# Reshaping a nanobody against a DUF2116 zinc-ribbon protein

The target is a DUF2116 family Zn-ribbon domain-containing protein from a Saprospiraceae bacterium, or possibly one domain of it: METDKRNCKVCDETIHGRRDKQFCSDHCRATYYNNLNSDITTFMRRINYTIRKNRSILCRLNPNGKARVHRMRLVDSGLNFDYYTNVYKTRNGKTYYFCYDQGYLELEDDFFALVVKENYVG

The starting binder is a nanobody: QVQLQESGGGLVQAGGSLRLSCAASGSITDSDAMGWYRQAPGKQREFVAISLGSRTAYAGSVKGRFTISRDNAKNTVYLQMNSLEPEDTAVYYCNVEKGTTEYWGQGTQVTVSA

Predicted structure:
């Protein structure tokens, strides 16, 4: 049978008291949740940085609002195809990927159409 | 400004080979994409091959028959065309992409007879 000895998740000292106590003190409890929250925030910032970098790459390759580029241009520029803000699928089966207002659509022969989401009311 | 001059076109029998060359008037580096496109009469211009750094890619209709290569010291891109078919008959255009700017040659005629 495994021992009932319990250690604090932060300082690793033996916990005394109720069975549901997970930390030896309010300080250790606060530290644990502050560290967890900080890690989540850092992860979210890293994802957003990646998407912002993607947007910058697309914008640089598409200064005039429409362009056609081969996939190797996107790869060479460092585009990360795993990260985007949203995907739009048209009725006829085309799939647009957007990093904020800058997007791309796969074409034949590994080309991509680079597009910009317009905010104009038509 | 870059000027492009294609050469090496001509008349060839089906199954034959041709090697196209495209000389650029300016400095070409590995960050510049160089490629070949073609346009048959009455058709839209279509992609043939592209080279960027050590990467190459081909249109499906020419893969395995055509080989793109480049010599940056000579500012030149080549297209080795083997096993030519009448459907390859077109004007072949050289393309260079420097940053966001595209440059095009005047084209060279390739005619493949049965």
């Amino acid at each position: 049978m495994e021992t009932d000895k319990r250690n604090c998740k932060v300082c690793d000292e033996t916990i005394h008291g109720r069975r549901d106590k997970q930390f030896c003190s309010d300080h250790c409890r606060a530290t644990y949740y502050n560290n967890l929250n900080s890690d989540i925030t850092t992860f979210m910032r890293r994802i957003n940085y990646t998407i912002r970098k993607n947007r910058s790459i697309l914008c640089r390759l598409n200064p005039n609002g429409k362009a056609r580029v081969h996939r190797m241009r996107l790869v060479d520029s460092g585009l990360n195809f795993d990260y985007y803000t949203n995907v739009y699928k048209t009725r006829n089966g085309k799939t647009y990927y957007f990093c904020y207002d800058q997007g791309y659509l796969e074409l034949e022969d590994d080309f991509f159409a680079l597009v910009v989401k317009e905010n104009y009311v038509g | 400004q870059v000027q492009l001059q294609e050469s090496g076109g001509g008349l060839v029998q089906a199954g034959g080979s041709l090697r196209l060359s495209c000389a650029a008037s300016g400095s070409i580096t590995d960050s510049d994409a160089m490629g070949w496109y073609r346009q048959a009469p009455g058709k839209q211009r279509e992609f043939v091959a592209i080279s960027l750094g050590s990467r190459t890619a081909y249109a499906g209709s020419v893969k395995g028959r055509f080989t793109i290569s480049r010599d940056n010291a000579k500012n030149t891109v080549y297209l080795q065309m083997n096993s030519l078919e009448p459907e390859d008959t077109a004007v072949y255009y050289c393309n260079v992409e420097k940053g966001t700017t595209e440059y095009w040659g005047q084209g060279t005629q390739v005619t493949v007879s049965a």

Numbering runs sequentially along each chain, without an antibody scheme. Every structure and binding outcome here is computed, and nothing has been measured.

Where do the two meet? The binder's CDR2 loop lies against a target helix, with Leu52 on Met72, Arg73 and Asp76, Arg55 on Met72, and Ile50 bridging Met72 and the strand residue His70. In CDR3, Glu97 forms a salt bridge with target Arg73, Gly99 makes a backbone hydrogen bond to it, and Thr100 rests on target Leu61 and Pro63. Framework Phe47 covers the target's Asp109 and Phe111.

Each round makes replacements in the incumbent, the best binder so far.

## Round 1: Gly99→Glu + Thr100→Val

After Gly99→Glu + Thr100→Val, does the binder hold the target more or less avidly? More avidly, the prediction suggests. In CDR3, Glu99 forms a salt bridge with target Arg60 and leans on Leu61. Gly99's backbone hydrogen bond to target Arg73 goes, but Glu97 gains one. Val100 keeps threonine's contacts with target Leu61 and Pro63, and plausibly suits these nonpolar partners better. The replacements share the credit, and both carry forward.

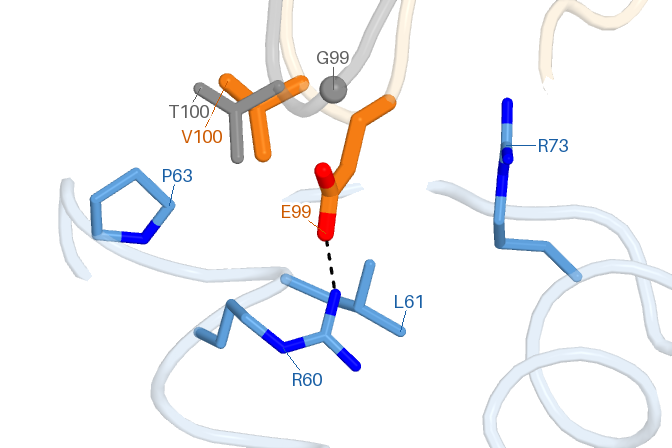
Gly99→Glu + Thr100→Val with target Arg60, Leu61, Pro63 and Arg73; old side chains are gray, new ones orange and target residues blue. Only one of the repeated predictions is pictured each time, with dashes for its possible hydrogen bonds; the text counts only contacts that most of the models share.

## Round 2: Leu52→Tyr

Following Leu52→Tyr, how does the binder compare with the incumbent? It is predicted to bind far worse. Leucine nestles against target Met72 and Arg73, whereas the tyrosine variant cannot be placed reliably. A broad, rigid ring may fit this spot poorly.

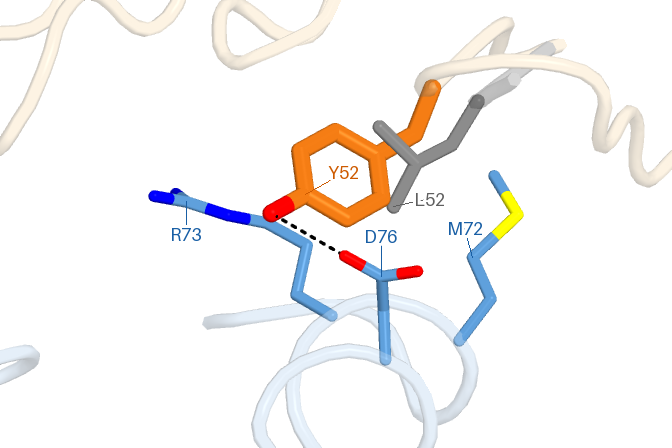
Leu52→Tyr with target Met72, Arg73 and Asp76.

## Round 3: Leu52→Arg

Would Leu52→Arg be a step backward? Yes, modelled binding worsens sharply. Arginine might seem a partner for the target's Asp76, but no dependable binding arrangement emerges. It would trade leucine's nonpolar contact with target Met72 for a positive charge near Arg73, probably a poor exchange.

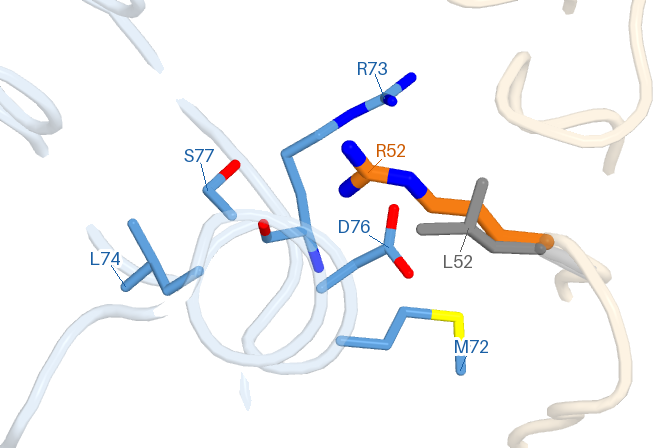
Leu52→Arg, overlaid on the earlier design's pose, with target Met72, Arg73, Leu74, Asp76 and Ser77.

## Round 4: Arg55→Tyr + Glu97→Tyr

Does Arg55→Tyr + Glu97→Tyr reduce affinity? Yes, predicted affinity falls steeply. In the incumbent, Arg55 touches target Met72 and pairs with Asp76, while Glu97 holds target Arg73 by a salt bridge and a backbone hydrogen bond. Neutral tyrosines cannot replace those charge pairs, which may explain why the variant's placement is uncertain.

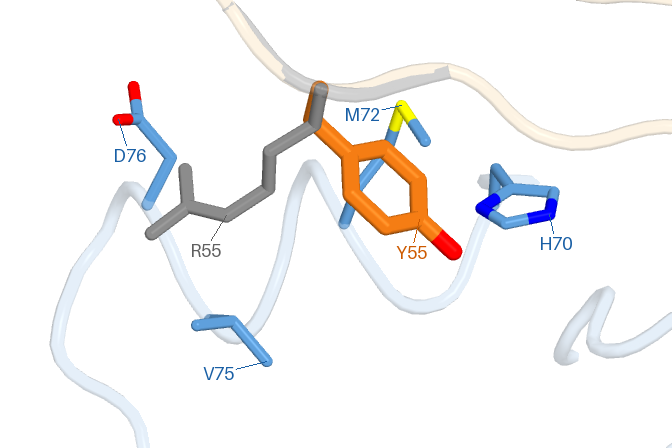
Arg55→Tyr, overlaid on the earlier design's pose, with target His70, Met72, Val75 and Asp76.

## Round 5: Ser31→Asp + Glu97→Asn

Does Ser31→Asp + Glu97→Asn do anything to binding at all? Yes, it greatly weakens computed binding. Ser31 in CDR1 and Glu97 both make backbone hydrogen bonds to target Arg73, and the variant has no trustworthy pose. Asparagine gives up the salt bridge, and a new acid at position 31 apparently cannot compensate, or does harm itself.

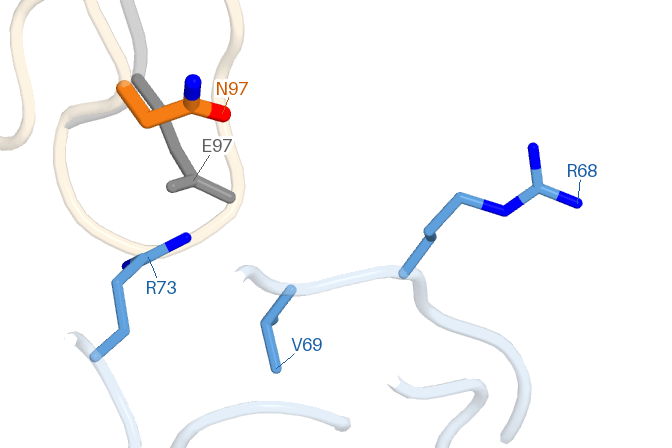
Glu97→Asn with target Arg68, Val69 and Arg73.

## Round 6: Gly53→Arg

Would you expect Gly53→Arg to destabilise the complex? No, the complex is predicted to be more stable. This CDR2 glycine has no lasting contact with the target, but arginine reaches the helix, lying against Asp76 and forming a salt bridge with it. Supplying a complementary charge is the likely benefit, and Arg53 joins the incumbent.

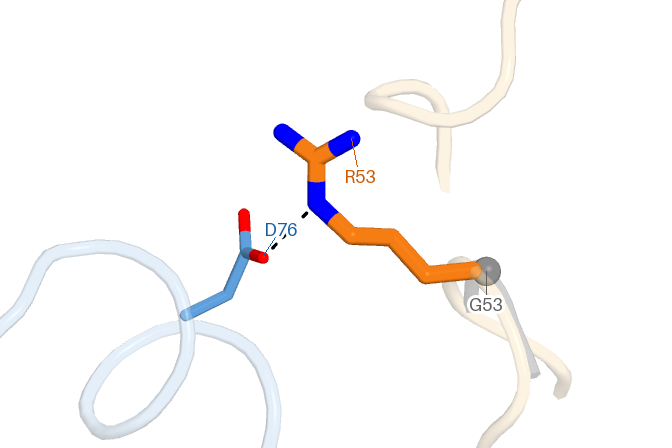
Gly53→Arg with target Asp76.

## Round 7: Ala57→Val

After Ala57→Val, is binding more or less avid? Much less, by the prediction. Ala57 in CDR2 only grazes target His70 and Met72, yet with valine no convincing complex appears. Light contact need not mean spare room, and the branched side chain may crowd the interface or disturb the loop.

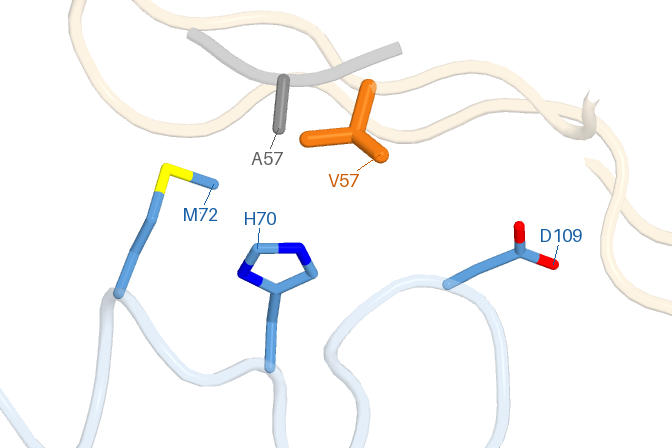
Ala57→Val with target His70, Met72 and Asp109.

## Round 8: Leu52→Val + Lys98→Arg

How does Leu52→Val + Lys98→Arg compare with the incumbent? Its expected binding is far worse, and its position on the target is unresolved. Leu52 spans target Met72, Arg73 and Asp76, while Lys98 in CDR3 has no steady partner. Valine's shorter reach is the natural suspect, though it is not tested alone.

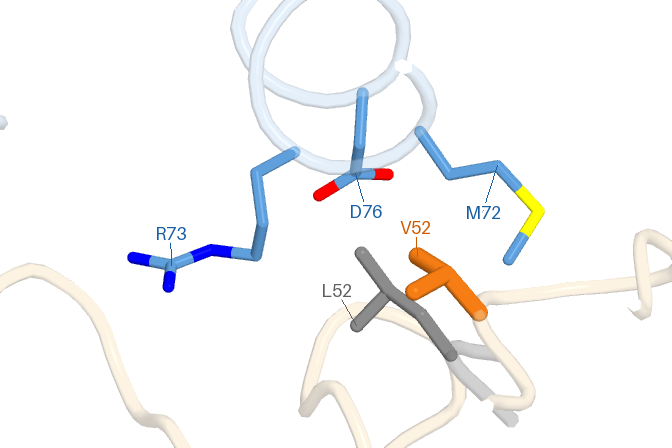
Leu52→Val with target Met72, Arg73 and Asp76.

## Round 9: Leu52→Val + Val100→Ser

Would Leu52→Val + Val100→Ser set the binder back? Yes, a long way in predicted binding, with no reliable pose to inspect. Besides shortening residue 52, it puts a small polar group where Val100 meets target Leu61 and Pro63. Both nonpolar patches may suffer.

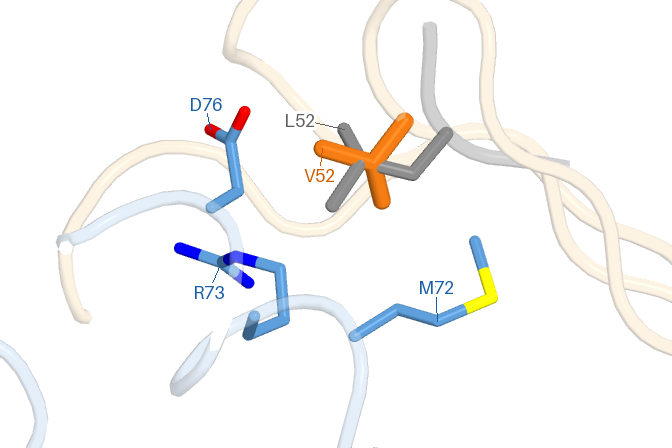
Leu52→Val beside target Met72, Arg73 and Asp76.

## Round 10: Leu52→Gly + Glu97→Met

Does Leu52→Gly + Glu97→Met lower affinity? Yes, computed affinity drops heavily. Glycine removes the side chain lying across target Met72, Arg73 and Asp76. Glu97, whose contact in this incumbent is a backbone hydrogen bond to target Arg73, gives way to an uncharged residue. Either change could explain why no clear binding mode is found.

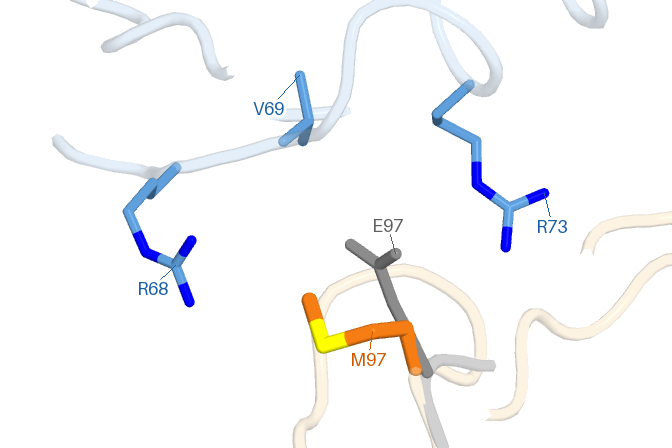
Glu97→Met, overlaid on the earlier design's pose, with target Arg68, Val69 and Arg73.

## Round 11: Thr29→Ser + Ala33→Ile

Does Thr29→Ser + Ala33→Ile affect binding at all? Yes, it strengthens predicted binding. In CDR1, Ala33 merely brushes target Arg73, whereas the larger isoleucine settles against both Met72 and Arg73. Residue 29 has no steady contact before or after, so Ile33 is the likelier contributor, though this is not isolated.

Elsewhere, Lys98 gains a backbone hydrogen bond to target Arg73, Leu52 leaves that arginine, and Arg53 stops packing against target Asp76 while keeping its salt bridge. Both replacements carry forward.

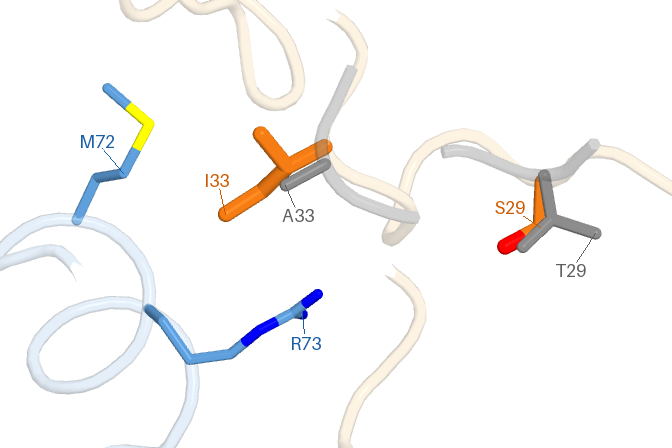
Thr29→Ser + Ala33→Ile with target Met72 and Arg73.

## Round 12: Glu97→Leu + Glu99→Ser

Would you expect Glu97→Leu + Glu99→Ser to destabilise the complex? Yes, severe destabilisation is predicted. The glutamates pair with target Arg73 and Arg60 respectively, and Glu99 also lies against Arg60 and Leu61. Removing both negative charges opposite these arginines is a plausible reason why the variant cannot be placed with confidence.

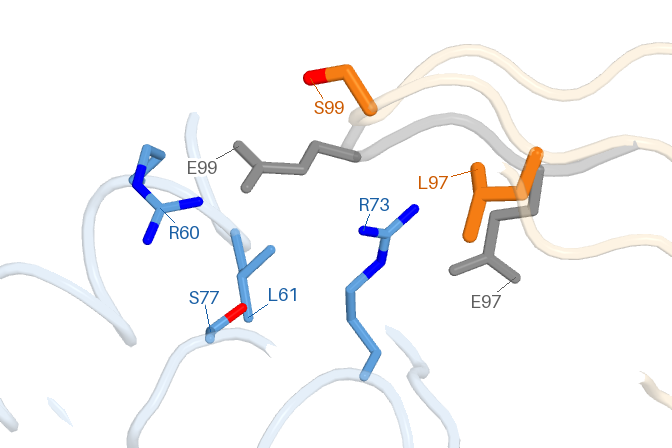
Glu97→Leu + Glu99→Ser with target Arg60, Leu61, Arg73 and Ser77.

## Round 13: Ser31→Phe + Leu52→Phe

After Ser31→Phe + Leu52→Phe, does the nanobody bind more or less avidly? Far less, as modelled. Phe31 keeps the backbone hydrogen bond to target Arg73, and Phe52 keeps leucine's partners, Met72 and Asp76. However, Ile33 loses touch with target Met72. The rings may disturb neighbouring packing, though the contacts hardly explain so large a drop.

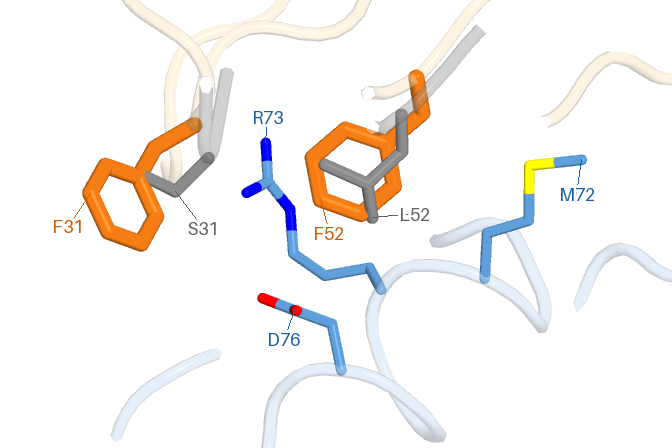
Ser31→Phe + Leu52→Phe with target Met72, Arg73 and Asp76.

## Round 14: Thr56→Tyr

Following Thr56→Tyr, how does the binder measure up to the incumbent? It is predicted to bind comparably. Either side chain at this CDR2 position only skims target Met72, so the ring apparently adds little. Arg53 regains its packing against target Asp76 without evident benefit, and Thr56 stays.

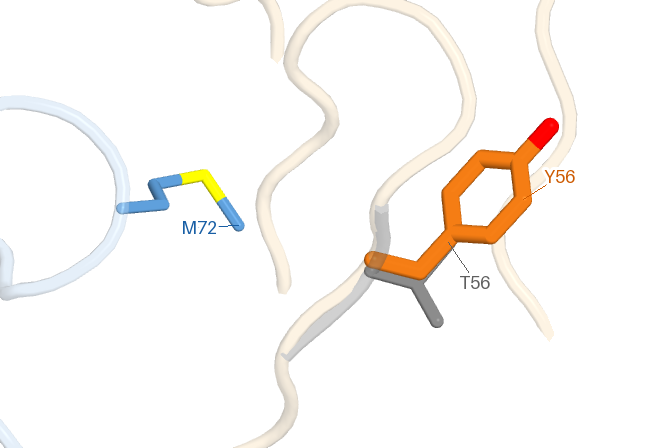
Thr56→Tyr with target Met72.

## Round 15: Ile33→Trp

Would Ile33→Trp be a step backward? Yes, expected binding is much worse. Tryptophan keeps target Met72 and Arg73 and adds His70. But Ser31, Glu97 and Lys98 all lose their backbone hydrogen bonds to target Arg73, while Glu99 gains one. The bulky ring seems to buy extra contact at the expense of that network.

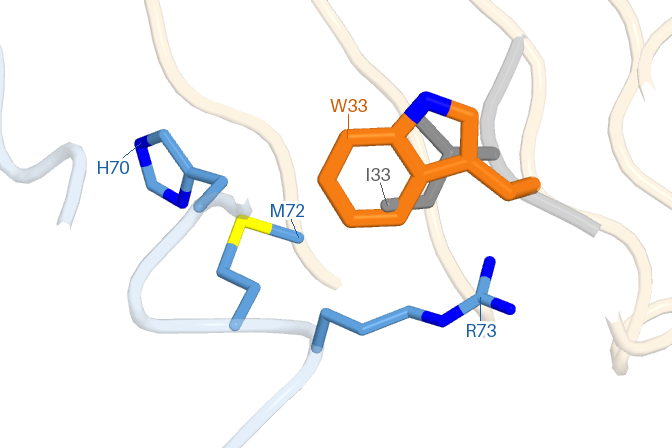
Ile33→Trp with target His70, Met72 and Arg73.

## Round 16: Leu52→Ile + Tyr58→Phe

Does Leu52→Ile + Tyr58→Phe reduce affinity? Yes, greatly, in the prediction. Ile52 still meets target Met72 and Asp76, while Phe58, lacking the hydroxyl, loses a faint contact with target Asp109. The target's Met72 gains binder Ala57 as a partner and loses Ile33. Altered branching at 52 might shift the packing, but either replacement could be responsible.

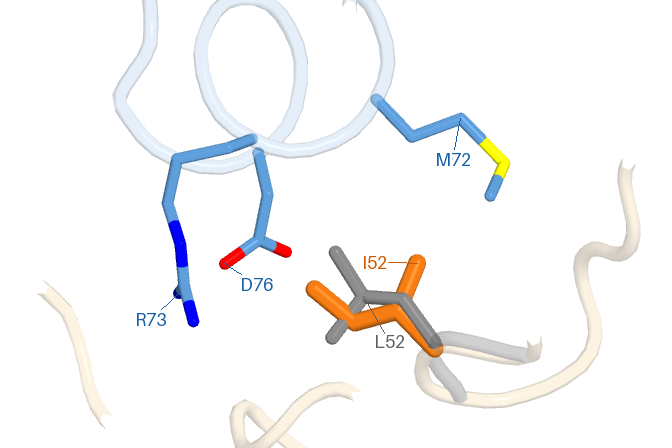
Leu52→Ile with target Met72, Arg73 and Asp76.

## Round 17: Arg53→Tyr

Does Arg53→Tyr make any difference? Yes, modelled binding becomes far weaker. The salt bridge with target Asp76 gives way to a glancing touch, supporting the idea that charge matters here. Target Arg73 also loses its salt bridge with Glu97 and its backbone hydrogen bond with Lys98.

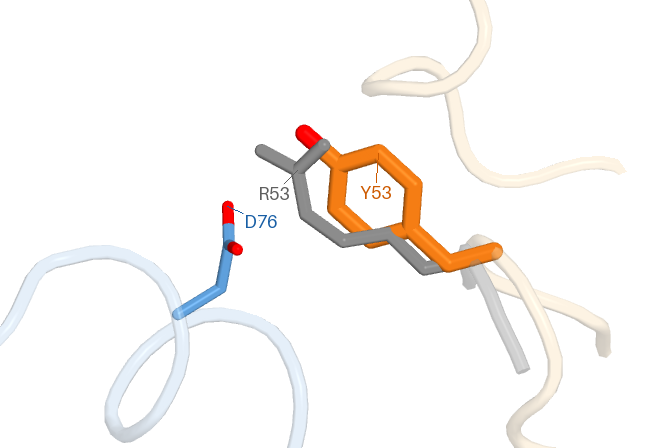
Arg53→Tyr with target Asp76.

## Round 18: Arg53→Thr + Arg55→Tyr

Should Arg53→Thr + Arg55→Tyr destabilise the complex? Yes, it is predicted to be much less stable, with no well-defined pose. Arg53 pairs with target Asp76 and Arg55 rests on target Met72. Replacing both strips positive charge from this part of CDR2, probably leaving the aspartate without a charged partner.

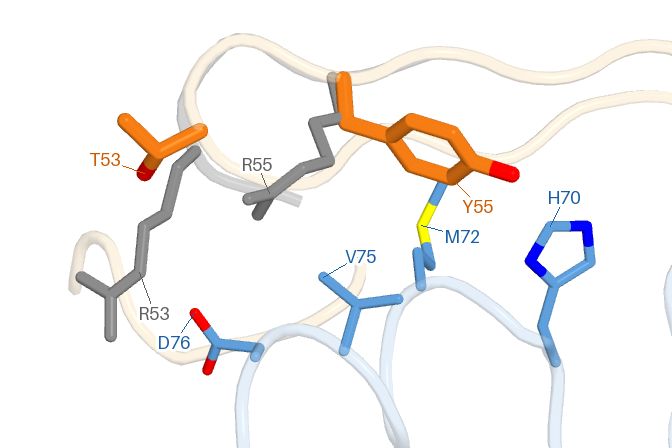
Arg53→Thr + Arg55→Tyr, overlaid on the earlier design's pose, with target His70, Met72, Val75 and Asp76.

## Round 19: Arg53→Gly + Val100→Thr

After Arg53→Gly + Val100→Thr, which restores two starting residues, is binding more or less avid? Far less, the computation suggests. Glycine cannot reach target Asp76, and threonine keeps target Pro63 but lets go of Leu61. Ile33 also loses target Met72, and Lys98 its hydrogen bond to target Arg73. The two reversions' effects cannot be separated.

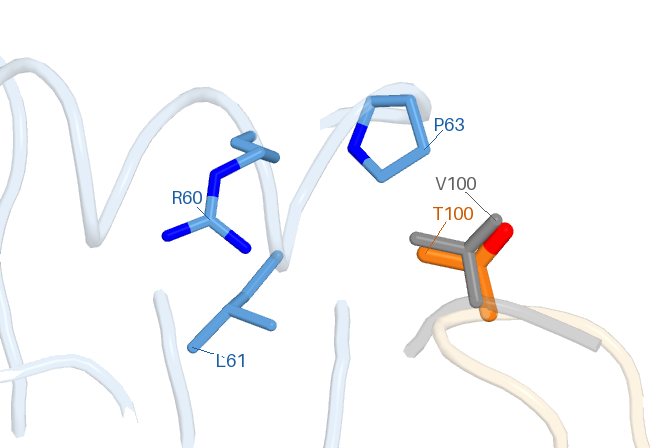
Val100→Thr with target Arg60, Leu61 and Pro63.

## Thr29→Ser + Ala33→Ile + Gly53→Arg + Gly99→Glu + Thr100→Val

The best design overall is the incumbent from round 11: QVQLQESGGGLVQAGGSLRLSCAASGSISDSDIMGWYRQAPGKQREFVAISLRSRTAYAGSVKGRFTISRDNAKNTVYLQMNSLEPEDTAVYYCNVEKEVTEYWGQGTQVTVSA

It is predicted to bind far better than the starting nanobody, with moderate confidence in the modelled interface.

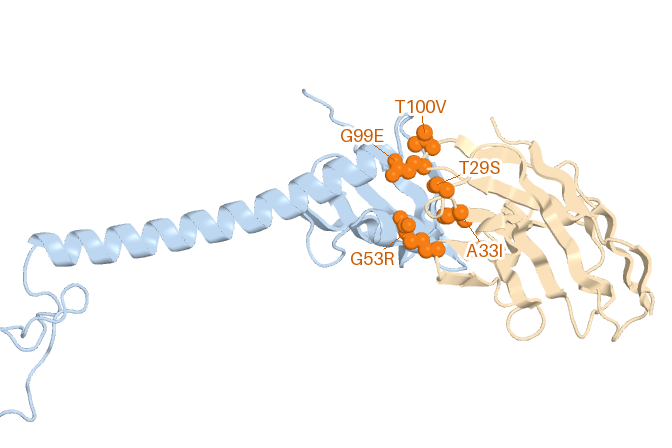
The whole final complex, with the target pale blue, the binder pale orange and side chains that differ from the start as orange spheres.

So what does this target want from a binder? The predictions favor complementary charges: binder Arg53 opposite target Asp76, Glu97 opposite Arg73, and Glu99 opposite Arg60. The case for Arg53 is cleanest, since the glutamates change only alongside other residues. Backbone hydrogen bonds from binder residues 31, 97 and 98 further secure target Arg73.

They also favor moderately sized nonpolar side chains, with Ile33 and Leu52 around target Met72 and Val100 against target Leu61 and Pro63. Binder Phe47, Ile50 and Arg55 complete the packing, although none is tested individually.

They argue against removing the paired charges, enlarging binder Ala57 to valine, putting tryptophan at 33, or replacing Leu52, where every alternative tried, alone or in combination, fares far worse.